# A minibinder against an Aspergillus DUF7770 protein

The starting design was a 67-residue minibinder built from β-strands and set against a DUF7770 domain-containing protein from Aspergillus, possibly a single domain of it. All structures and outcomes here reflect a computed picture of the interface, and none was measured in the lab.

Target sequence: MSTLLTEEDYALPVNYIRVIIEVPETGHESDTYSGSHPSIYLLISDSGSVRLNMFRARPDDTMGTYALERCLYRCIDYPLKVVDLSAAKGITVGDVIRLIEGKGRDRYELADSGTGCRFWVKTLIDDLNAAGYIDESGAEVAQAQNSLYKNYRMEDEDSEYEEMVPGEFI

Starting binder: SATLFERDDEFILRFNGEEYRIPPSREERSEVVLTLKDGDETLTVTVFTKYNPETGERLAYRRIAPQ

Folding the sequences together gives this model.
């Protein structure tokens, strides 16, 4: 179950920055089927998560649709991959959102290939790391980001390295 | 930047210190388009809303584009 954030949600402390990679829903987001769709879940104390997502809402959209959701869950039922990065002590949901939106990351032109959402997630992780919001070594962050380069199709033979095609921030 | 959140069963878009109320809707899908200025730039901000009549869940997302 998900809802829009309330103002009170912004004060919630973040324990982990979780990347979840999933099979895109056919027709729902009208995204391409190059393999997978990543999004970020901010795990909060004692009550689920906040999801940060960038997706193509309609097939002919050139600009991505930015979504923030308050989730009563910390993971979906059938993830392709889950990667956690420890959040720096004292970081709140609001700290993260203000950083991302202050850098203009909510204004994103999608790539034609449908793989531009992986670049969006990578960029957010880079921003958070550079700001000191991630309590992991540079090597650990890089290793976690490597998951974004894999094509996690439902077929066993299709789990291969896939080049990341960037979109553009405007 | 544009922050979208819920206050008192309404959706609020906060942009550059100003708040814009997004009219409530019981349609399964709805769309509100705003034209906003950010310095010298004019932006089209589309707020998509979803309503699930079986659960009562309401969600909103937004897309920011140059005009």
């Amino acid at each position: 179950m998900s809802t829009l954030l309330t103002e009170e949600d912004y004060a919630l402390p973040v324990n982990y920055i979780r990347v979840i990679i999933e099979v895109p829903e056919t027709g729902h987001e009208s995204d391409t089927y190059s393999g997978s769709h990543p999004s970020i879940y901010l795990l909060i104390s004692d009550s689920g998560s906040v999801r940060l997502n960038m997706f193509r809402a309609r097939p002919d959209d050139t600009m991505g649709t930015y979504a923030l959701e308050r989730c009563l869950y910390r993971c979906i039922d059938y993830p392709l991959k889950v990667v956690d990065l420890s959040a720096a002590k004292g970081i709140t949901v609001g700290d993260v959102i203000r950083l991302i939106e202050g850098k203009g990351r909510d204004r994103y032109e999608l790539a034609d290939s449908g793989t531009g959402c992986r670049f969006w997630v990578k960029t957010l992780i880079d921003d958070l790391n550079a700001a000191g919001y991630i309590d992991e070594s540079g090597a650990e962050v890089a290793q976690a980001q490597n998951s974004l380069y894999k094509n996690y199709r439902m077929e066993d033979e299709d789990s291969e390295y896939e080049e990341m095609v960037p979109g553009e921030f405007i | 930047s544009a922050t979208l959140f819920e206050r008192d069963d309404e959706f609020i878009l906060r942009f550059n210190g100003e708040e814009y109320r997004i009219p409530p809707s019981r349609e399964e899908r709805s769309e509100v388009v705003l034209t906003l200025k950010d310095g010298d730039e004019t932006l089209t901000v589309t707020v998509f809303t979803k309503y699930n009549p079986e659960t009562g869940e309401r969600l909103a997302y937004r897309r920011i584009a140059p005009q």

The binder made most of its contacts through strands 1 and 6. Strand 1 ran beside the target's N-terminal segment, with a backbone hydrogen bond between binder E6 and target L5, while binder T3 reached target Y10 and E101. Strand 6 stretched from the target's N-terminus to its R107 and I170, pairing the backbone of binder R62 with that of target Y66 along the way. Each round changed the baseline, meaning the best binder up to that point.

## Strand 6 and the surrounding sheet

Round 1 combined Y61S and R63K, and the predicted effect was positive. Binder Y61 had covered target F55, T65, A67 and E69 and hydrogen-bonded to E69, whereas serine touched only A67. Further along strand 6, lysine kept arginine's salt bridge to target D61, still near the like charge of target R58, and added packing against D61 and T65. Binder F48 also gained contact with target R58. Neither change could be credited alone, and both entered the baseline.

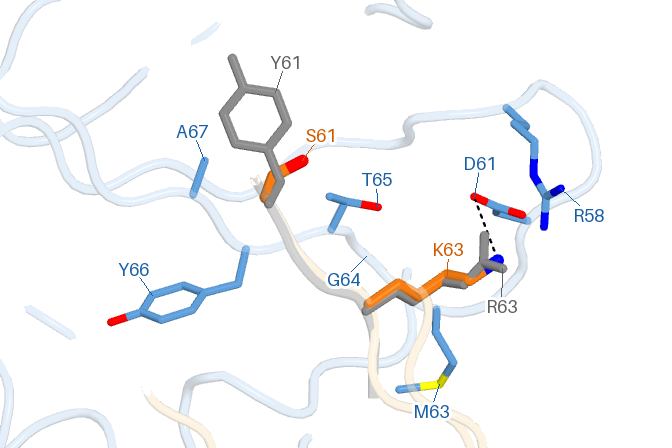
Y61S and R63K near target R58, D61, T65 and A67, with old side chains in gray, new ones in orange and target residues in blue. In every panel, a dashed line is a polar contact in that particular model; the description keeps to bonds found in a majority of the models.

F11I, on strand 2, came out level in the prediction in round 2. Isoleucine rested against target L4 as phenylalanine had, and binder R58 gained a backbone hydrogen bond to that leucine. A smaller hydrophobic side chain appeared sufficient, but the baseline kept F11.

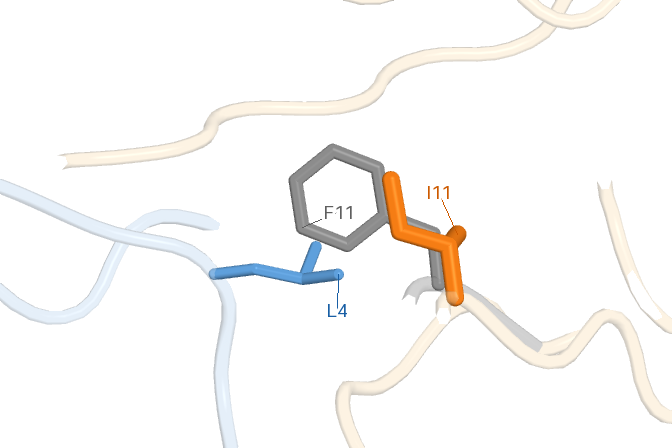
F11I beside target L4.

In round 3, K63Y had a strongly negative predicted effect. The lysine had lain against target D61, M63 and T65, pairing its charge with D61. The variant could not be placed reliably on the target, so its contacts were unknown. A rigid, neutral ring was plausibly a poor substitute for a flexible cation, and K63 stayed.

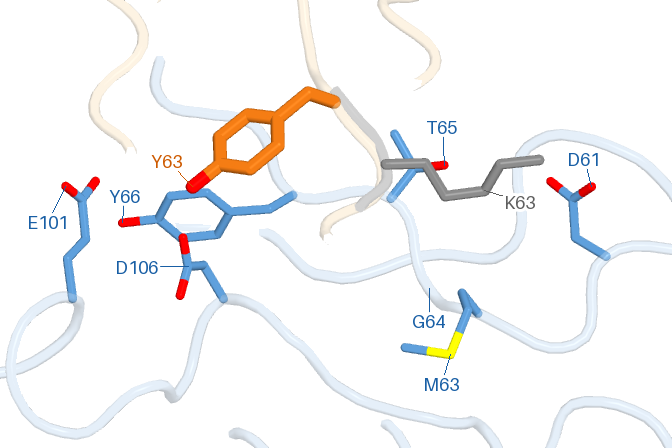
K63Y overlaid on the earlier design's pose, near target D61, M63 and T65.

Round 4 paired E57L with A60G on strand 6 and came out far behind in the prediction. Binder E57 had touched target M1 and S2, hydrogen-bonding to the S2 backbone, and binder A60 had sat against target L4. No dependable pose emerged, and the pair was dropped. Glycine removes a packing methyl group and tends to destabilize strands, though the leucine could also have been responsible.

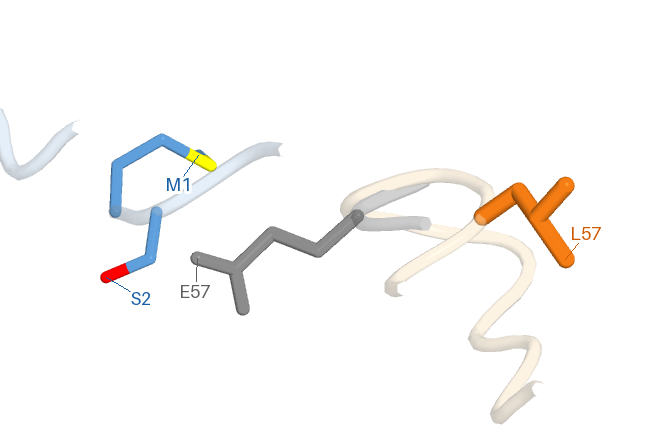
E57L superimposed on the earlier design's pose, beside target M1 and S2.

The predicted effect of E31H with F48E, in round 5, was strongly negative. On strand 4, binder E31 had formed a salt bridge with target R58, while F48 on strand 5 had covered target A57, R58 and T65. The variant's placement was uncertain. Removing a charge partner and an aromatic surface from the same patch may have been too much, but their shares could not be separated. Neither change was kept.

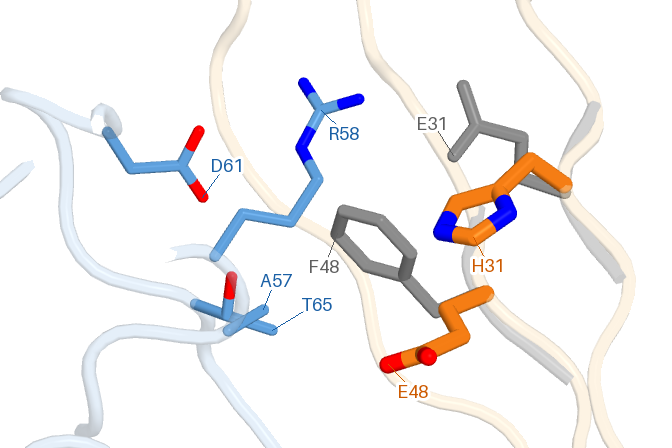
E31H and F48E laid onto the earlier design's pose, with target A57, R58, D61 and T65.

## Along the backbone pairings and beyond

Round 6 made the strand 1 change E6V, which came out behind in the prediction and was set aside. Valine preserved the backbone bond to target L5 and the packing on target L4, and it added contact with target T6. These contacts did not explain the setback.

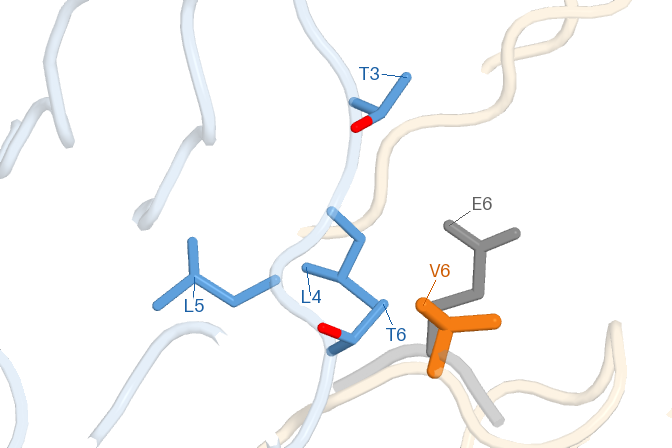
E6V alongside target T3, L4, L5 and T6.

Together, L59I and S61A had a neutral predicted effect in round 7. Isoleucine kept leucine's contact with target T3 but lost target S2, while alanine touched target F55 as well as the A67 that serine had reached. The small shifts may have offset each other or mattered little. The baseline was unchanged.

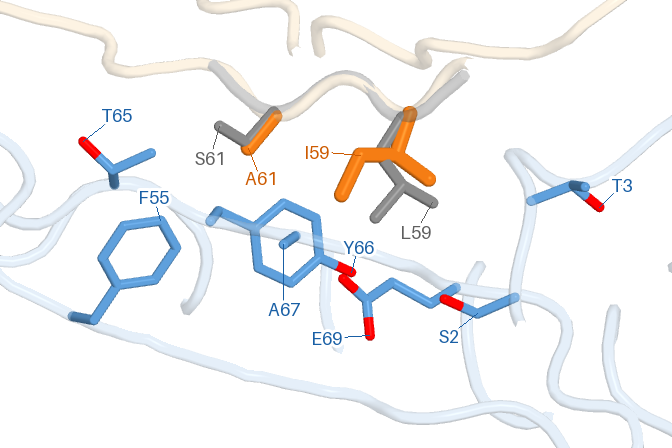
L59I and S61A with target S2, T3, F55 and A67.

With R62Y, round 8 came out ahead in the prediction. Arginine had formed salt bridges with target E101 and D106. Tyrosine gave these up and hydrogen-bonded to D106, while retaining the backbone pairing with target Y66 and the packing on Y66 and D106. The salt bridge from binder D38 to target R107 also disappeared. A strand-favoring ring with a polar tip may have suited this site better than a charge, since ion pairs must compete with water. Y62 joined the baseline.

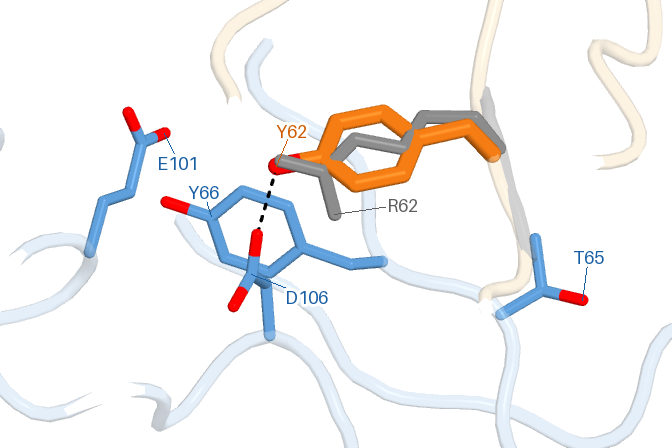
R62Y among target T65, Y66, E101 and D106.

Round 9 introduced R21P on strand 3 and left the prediction about where it was. Neither residue made a lasting contact with the target. Proline often disrupts strands, but this position appeared to tolerate it. The change was not carried forward.

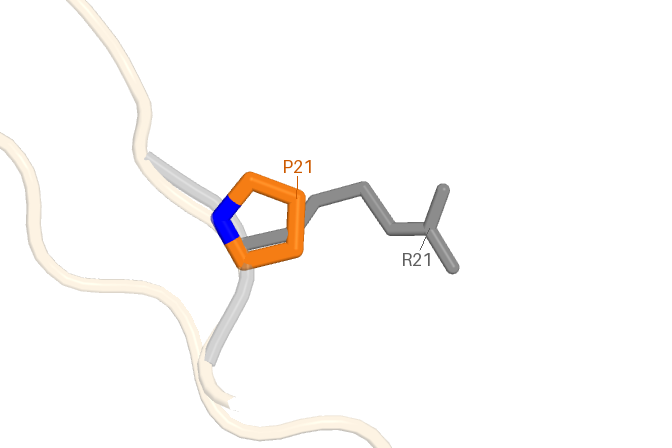
R21P, with no target residue near enough to be drawn.

## The target's N-terminal segment and nearby helices

For L59S, in round 10, the predicted effect was positive. Leucine had packed against target S2 and T3, whereas serine only grazed target T3 and L4. The neighbors rearranged: binder E6 traded its packing on target L4 for a hydrogen bond to target S2, binder F11 reached that same serine, and binder E57 met target T3. The smaller side chain may have let the target's terminal segment settle differently against the sheet. S59 became part of the baseline.

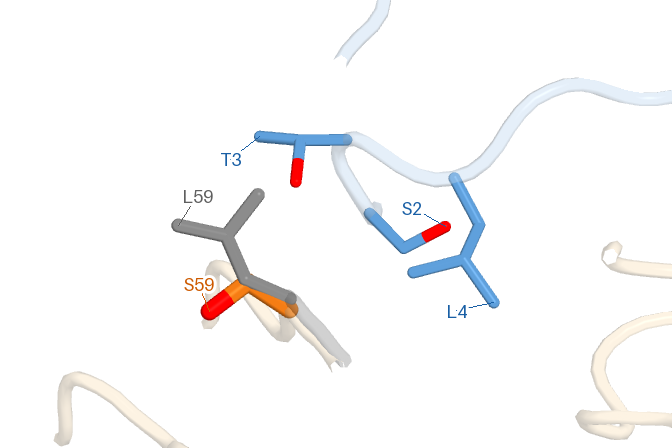
L59S next to target S2, T3 and L4.

Round 11 tried E6L, which came out even in the prediction and was not adopted. Leucine replaced the hydrogen bond to target S2 with packing on target S2 and T6, and the backbone bond to target L5 held. Binder R58 gained a backbone hydrogen bond to target S2. The negative charge at binder position 6 thus seemed dispensable.

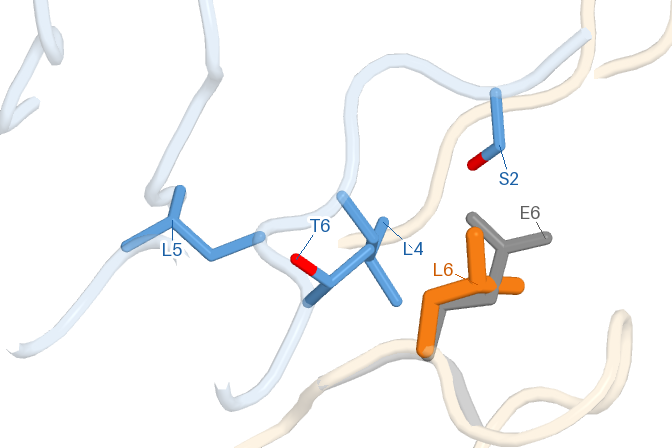
E6L beside target S2, L4, L5 and T6.

T3Y put round 12 far behind in the prediction. The binder's threonine had hydrogen-bonded to target Y10 and E101, linking separate helices. Tyrosine made only glancing contact with them, and new packing of binder S1 on target E101 did not compensate. Although both side chains carry a hydroxyl, tyrosine's probably lay too far from the backbone to serve the same partners. The threonine stayed.

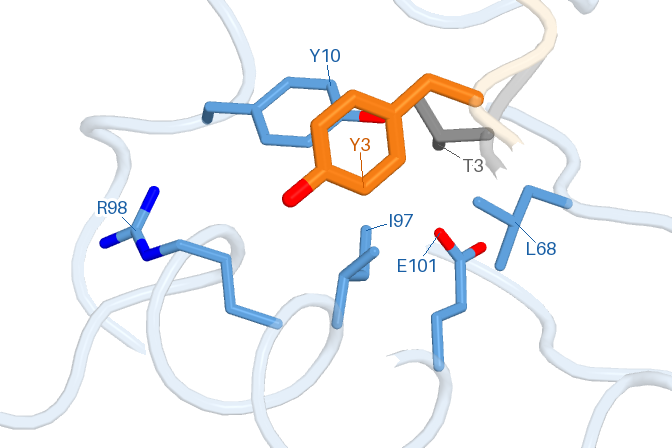
T3Y near target Y10, L68, I97 and E101.

Round 13 combined E6L with S61Y, for a neutral predicted effect. Leucine lay against target S2, L4 and T6. The restored tyrosine extended serine's contacts with target F55 and A67 to T65 and E69, including a hydrogen bond to E69. Since E6L alone had been neutral, the larger footprint at binder position 61 seemed to add little. Neither change was retained.

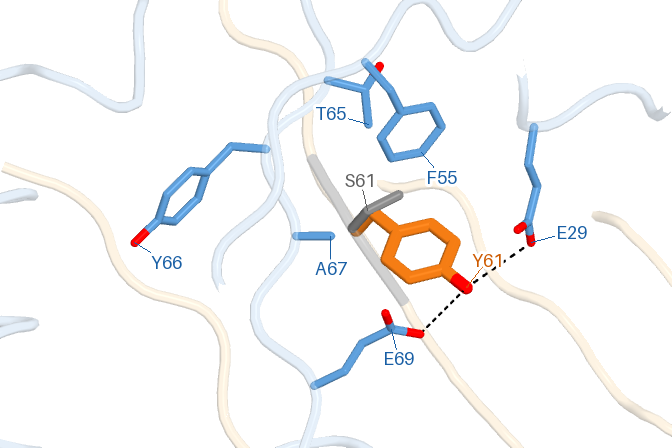
S61Y facing target F55, T65, A67 and E69.

In round 14, E6Q came out level with the baseline in the prediction, and E6 remained. Glutamine lost the hydrogen bond to target S2, made one to the backbone of target L4, and touched target L4 and T6. The pairing with target L5 persisted. Glutamate, leucine and glutamine all lack valine's branch next to the backbone, which might explain their tolerance, though valine had been tested on an earlier baseline.

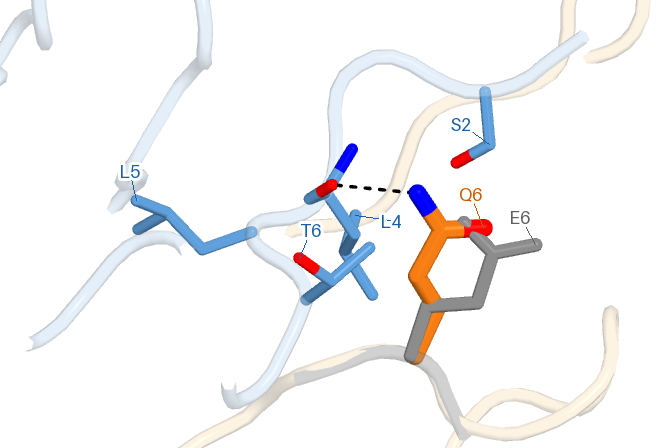
E6Q with target S2, L4, L5 and T6.

Round 15 joined E6L to F11W, and the predicted effect was strongly negative. Binder E6 had bonded to target S2 and L5, and binder F11 had rested on target S2 and L4. The variant had no trustworthy pose and was discarded. Because E6L alone had been harmless on this baseline, tryptophan was the likely cause, perhaps too bulky for a site that had accepted phenylalanine and isoleucine.

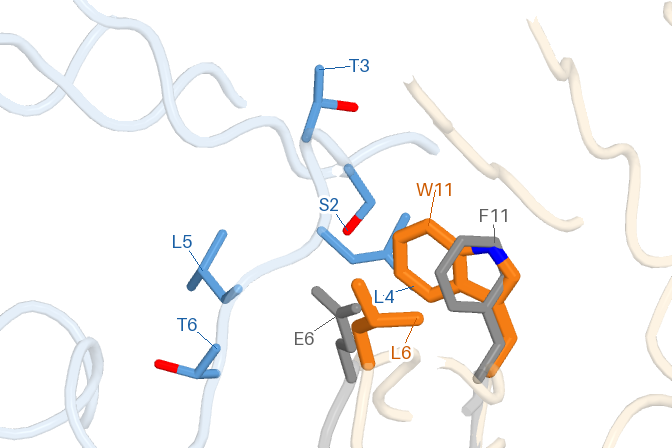
E6L and F11W overlaid on the earlier design's pose, along target S2 through T6.

## The two ends of strand 6

E6R and K63Y, tested together in round 16, came out far behind in the prediction and were dropped. Arginine kept the backbone bond to target L5 and touched target L4, but lost the bond to target S2. Tyrosine hydrogen-bonded to target R58 and stayed on target M63, while losing target T65 and the salt bridge to target D61. This fitted the idea from round 3 that binder position 63 needed a cation, although E6R may have contributed.

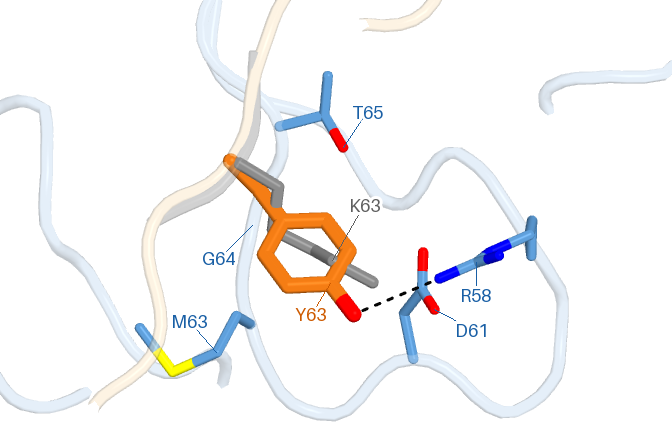
K63Y among target R58, D61, M63 and T65.

The predicted effect of K63R in round 17 was neutral, so lysine stayed. Arginine held the salt bridge to target D61 and the contact with target M63, but no longer packed on D61 or T65. Binder D38 regained its salt bridge to target R107, and binder F48 lost touch with target R58. Either cation seemed to serve. With rounds 13 and 17 both level, the gain in round 1 could not be traced to a single change.

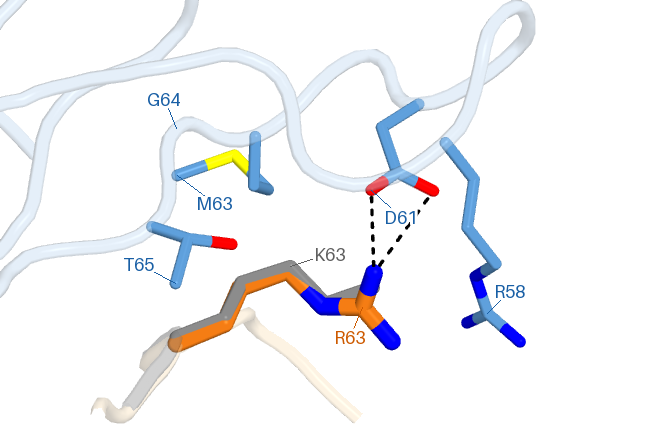
K63R near target R58, D61, M63 and T65.

Round 18 changed the binder by R58Y and came out neither ahead nor behind in the prediction. Tyrosine kept the backbone hydrogen bonds with target M1 and T3 and the packing on target S2, though binder L4 lost contact with target L4. The position appeared to work mainly through its backbone. The change was not kept.

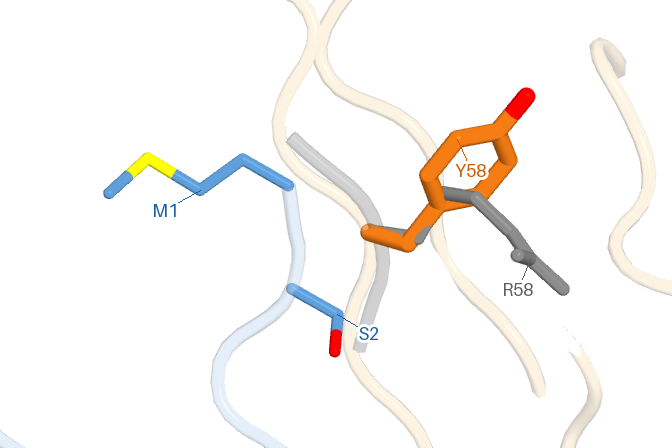
Binder R58Y beside target M1 and S2.

E57Q made no appreciable difference to the prediction in round 19. Glutamine leaned on target T3 just as glutamate had, suggesting that the charge mattered little here. The baseline retained E57.

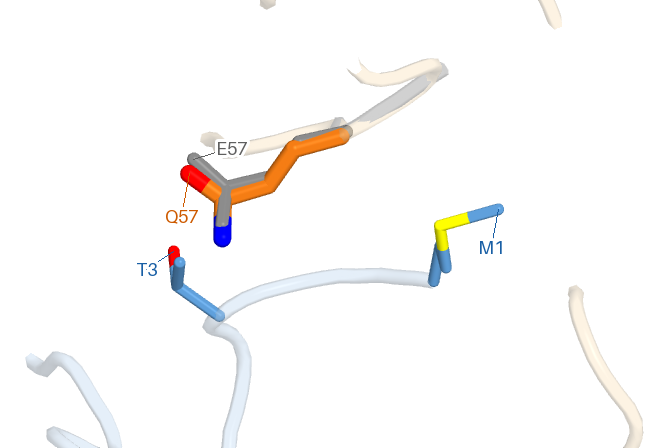
E57Q next to target M1 and T3.

## The interface as a whole

The best design was the baseline reached in round 10, carrying L59S, Y61S, R62Y and R63K, all on strand 6. It came out far ahead of the starting design in the prediction, with a confidently modelled interface.

Final binder: SATLFERDDEFILRFNGEEYRIPPSREERSEVVLTLKDGDETLTVTVFTKYNPETGERSASYKIAPQ

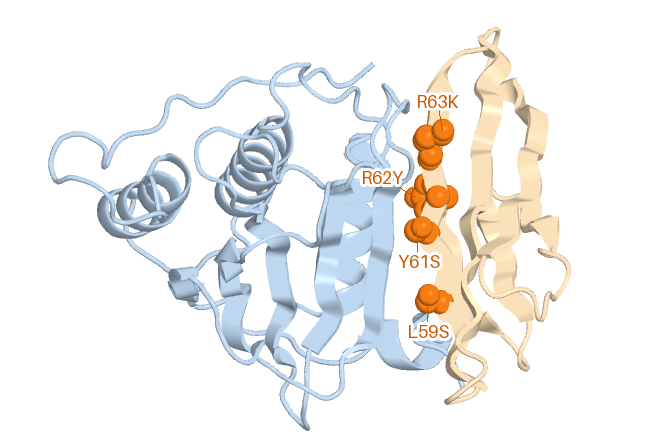
The final complex, with the target in pale blue, the binder in pale orange and side chains that differ from the start as orange spheres.

The predictions favored a binder that paired its backbone with the target's: binder position 6 with target L5, position 58 with target M1 and T3, and position 62 with target Y66. On that frame they favored a short hydrogen-bonding threonine at binder position 3 for target Y10 and E101, tyrosine at 62 against target Y66 and D106, and lysine or arginine at 63 for target D61. Near the target's N-terminus, a small serine suited binder position 59, and a moderately sized hydrophobic residue suited 11. Binder position 61 accepted small or aromatic side chains, and 6 accepted glutamate, glutamine or leucine.

The predictions disfavored tyrosine at binder positions 3 and 63, valine at 6 and probably tryptophan at 11. They also argued for keeping binder E31 and F48 around target R58, and binder A60 against target L4, although that evidence came only from paired changes. Overall, they favored side chains that fitted around the backbone pairings, and added contact alone did not reliably help.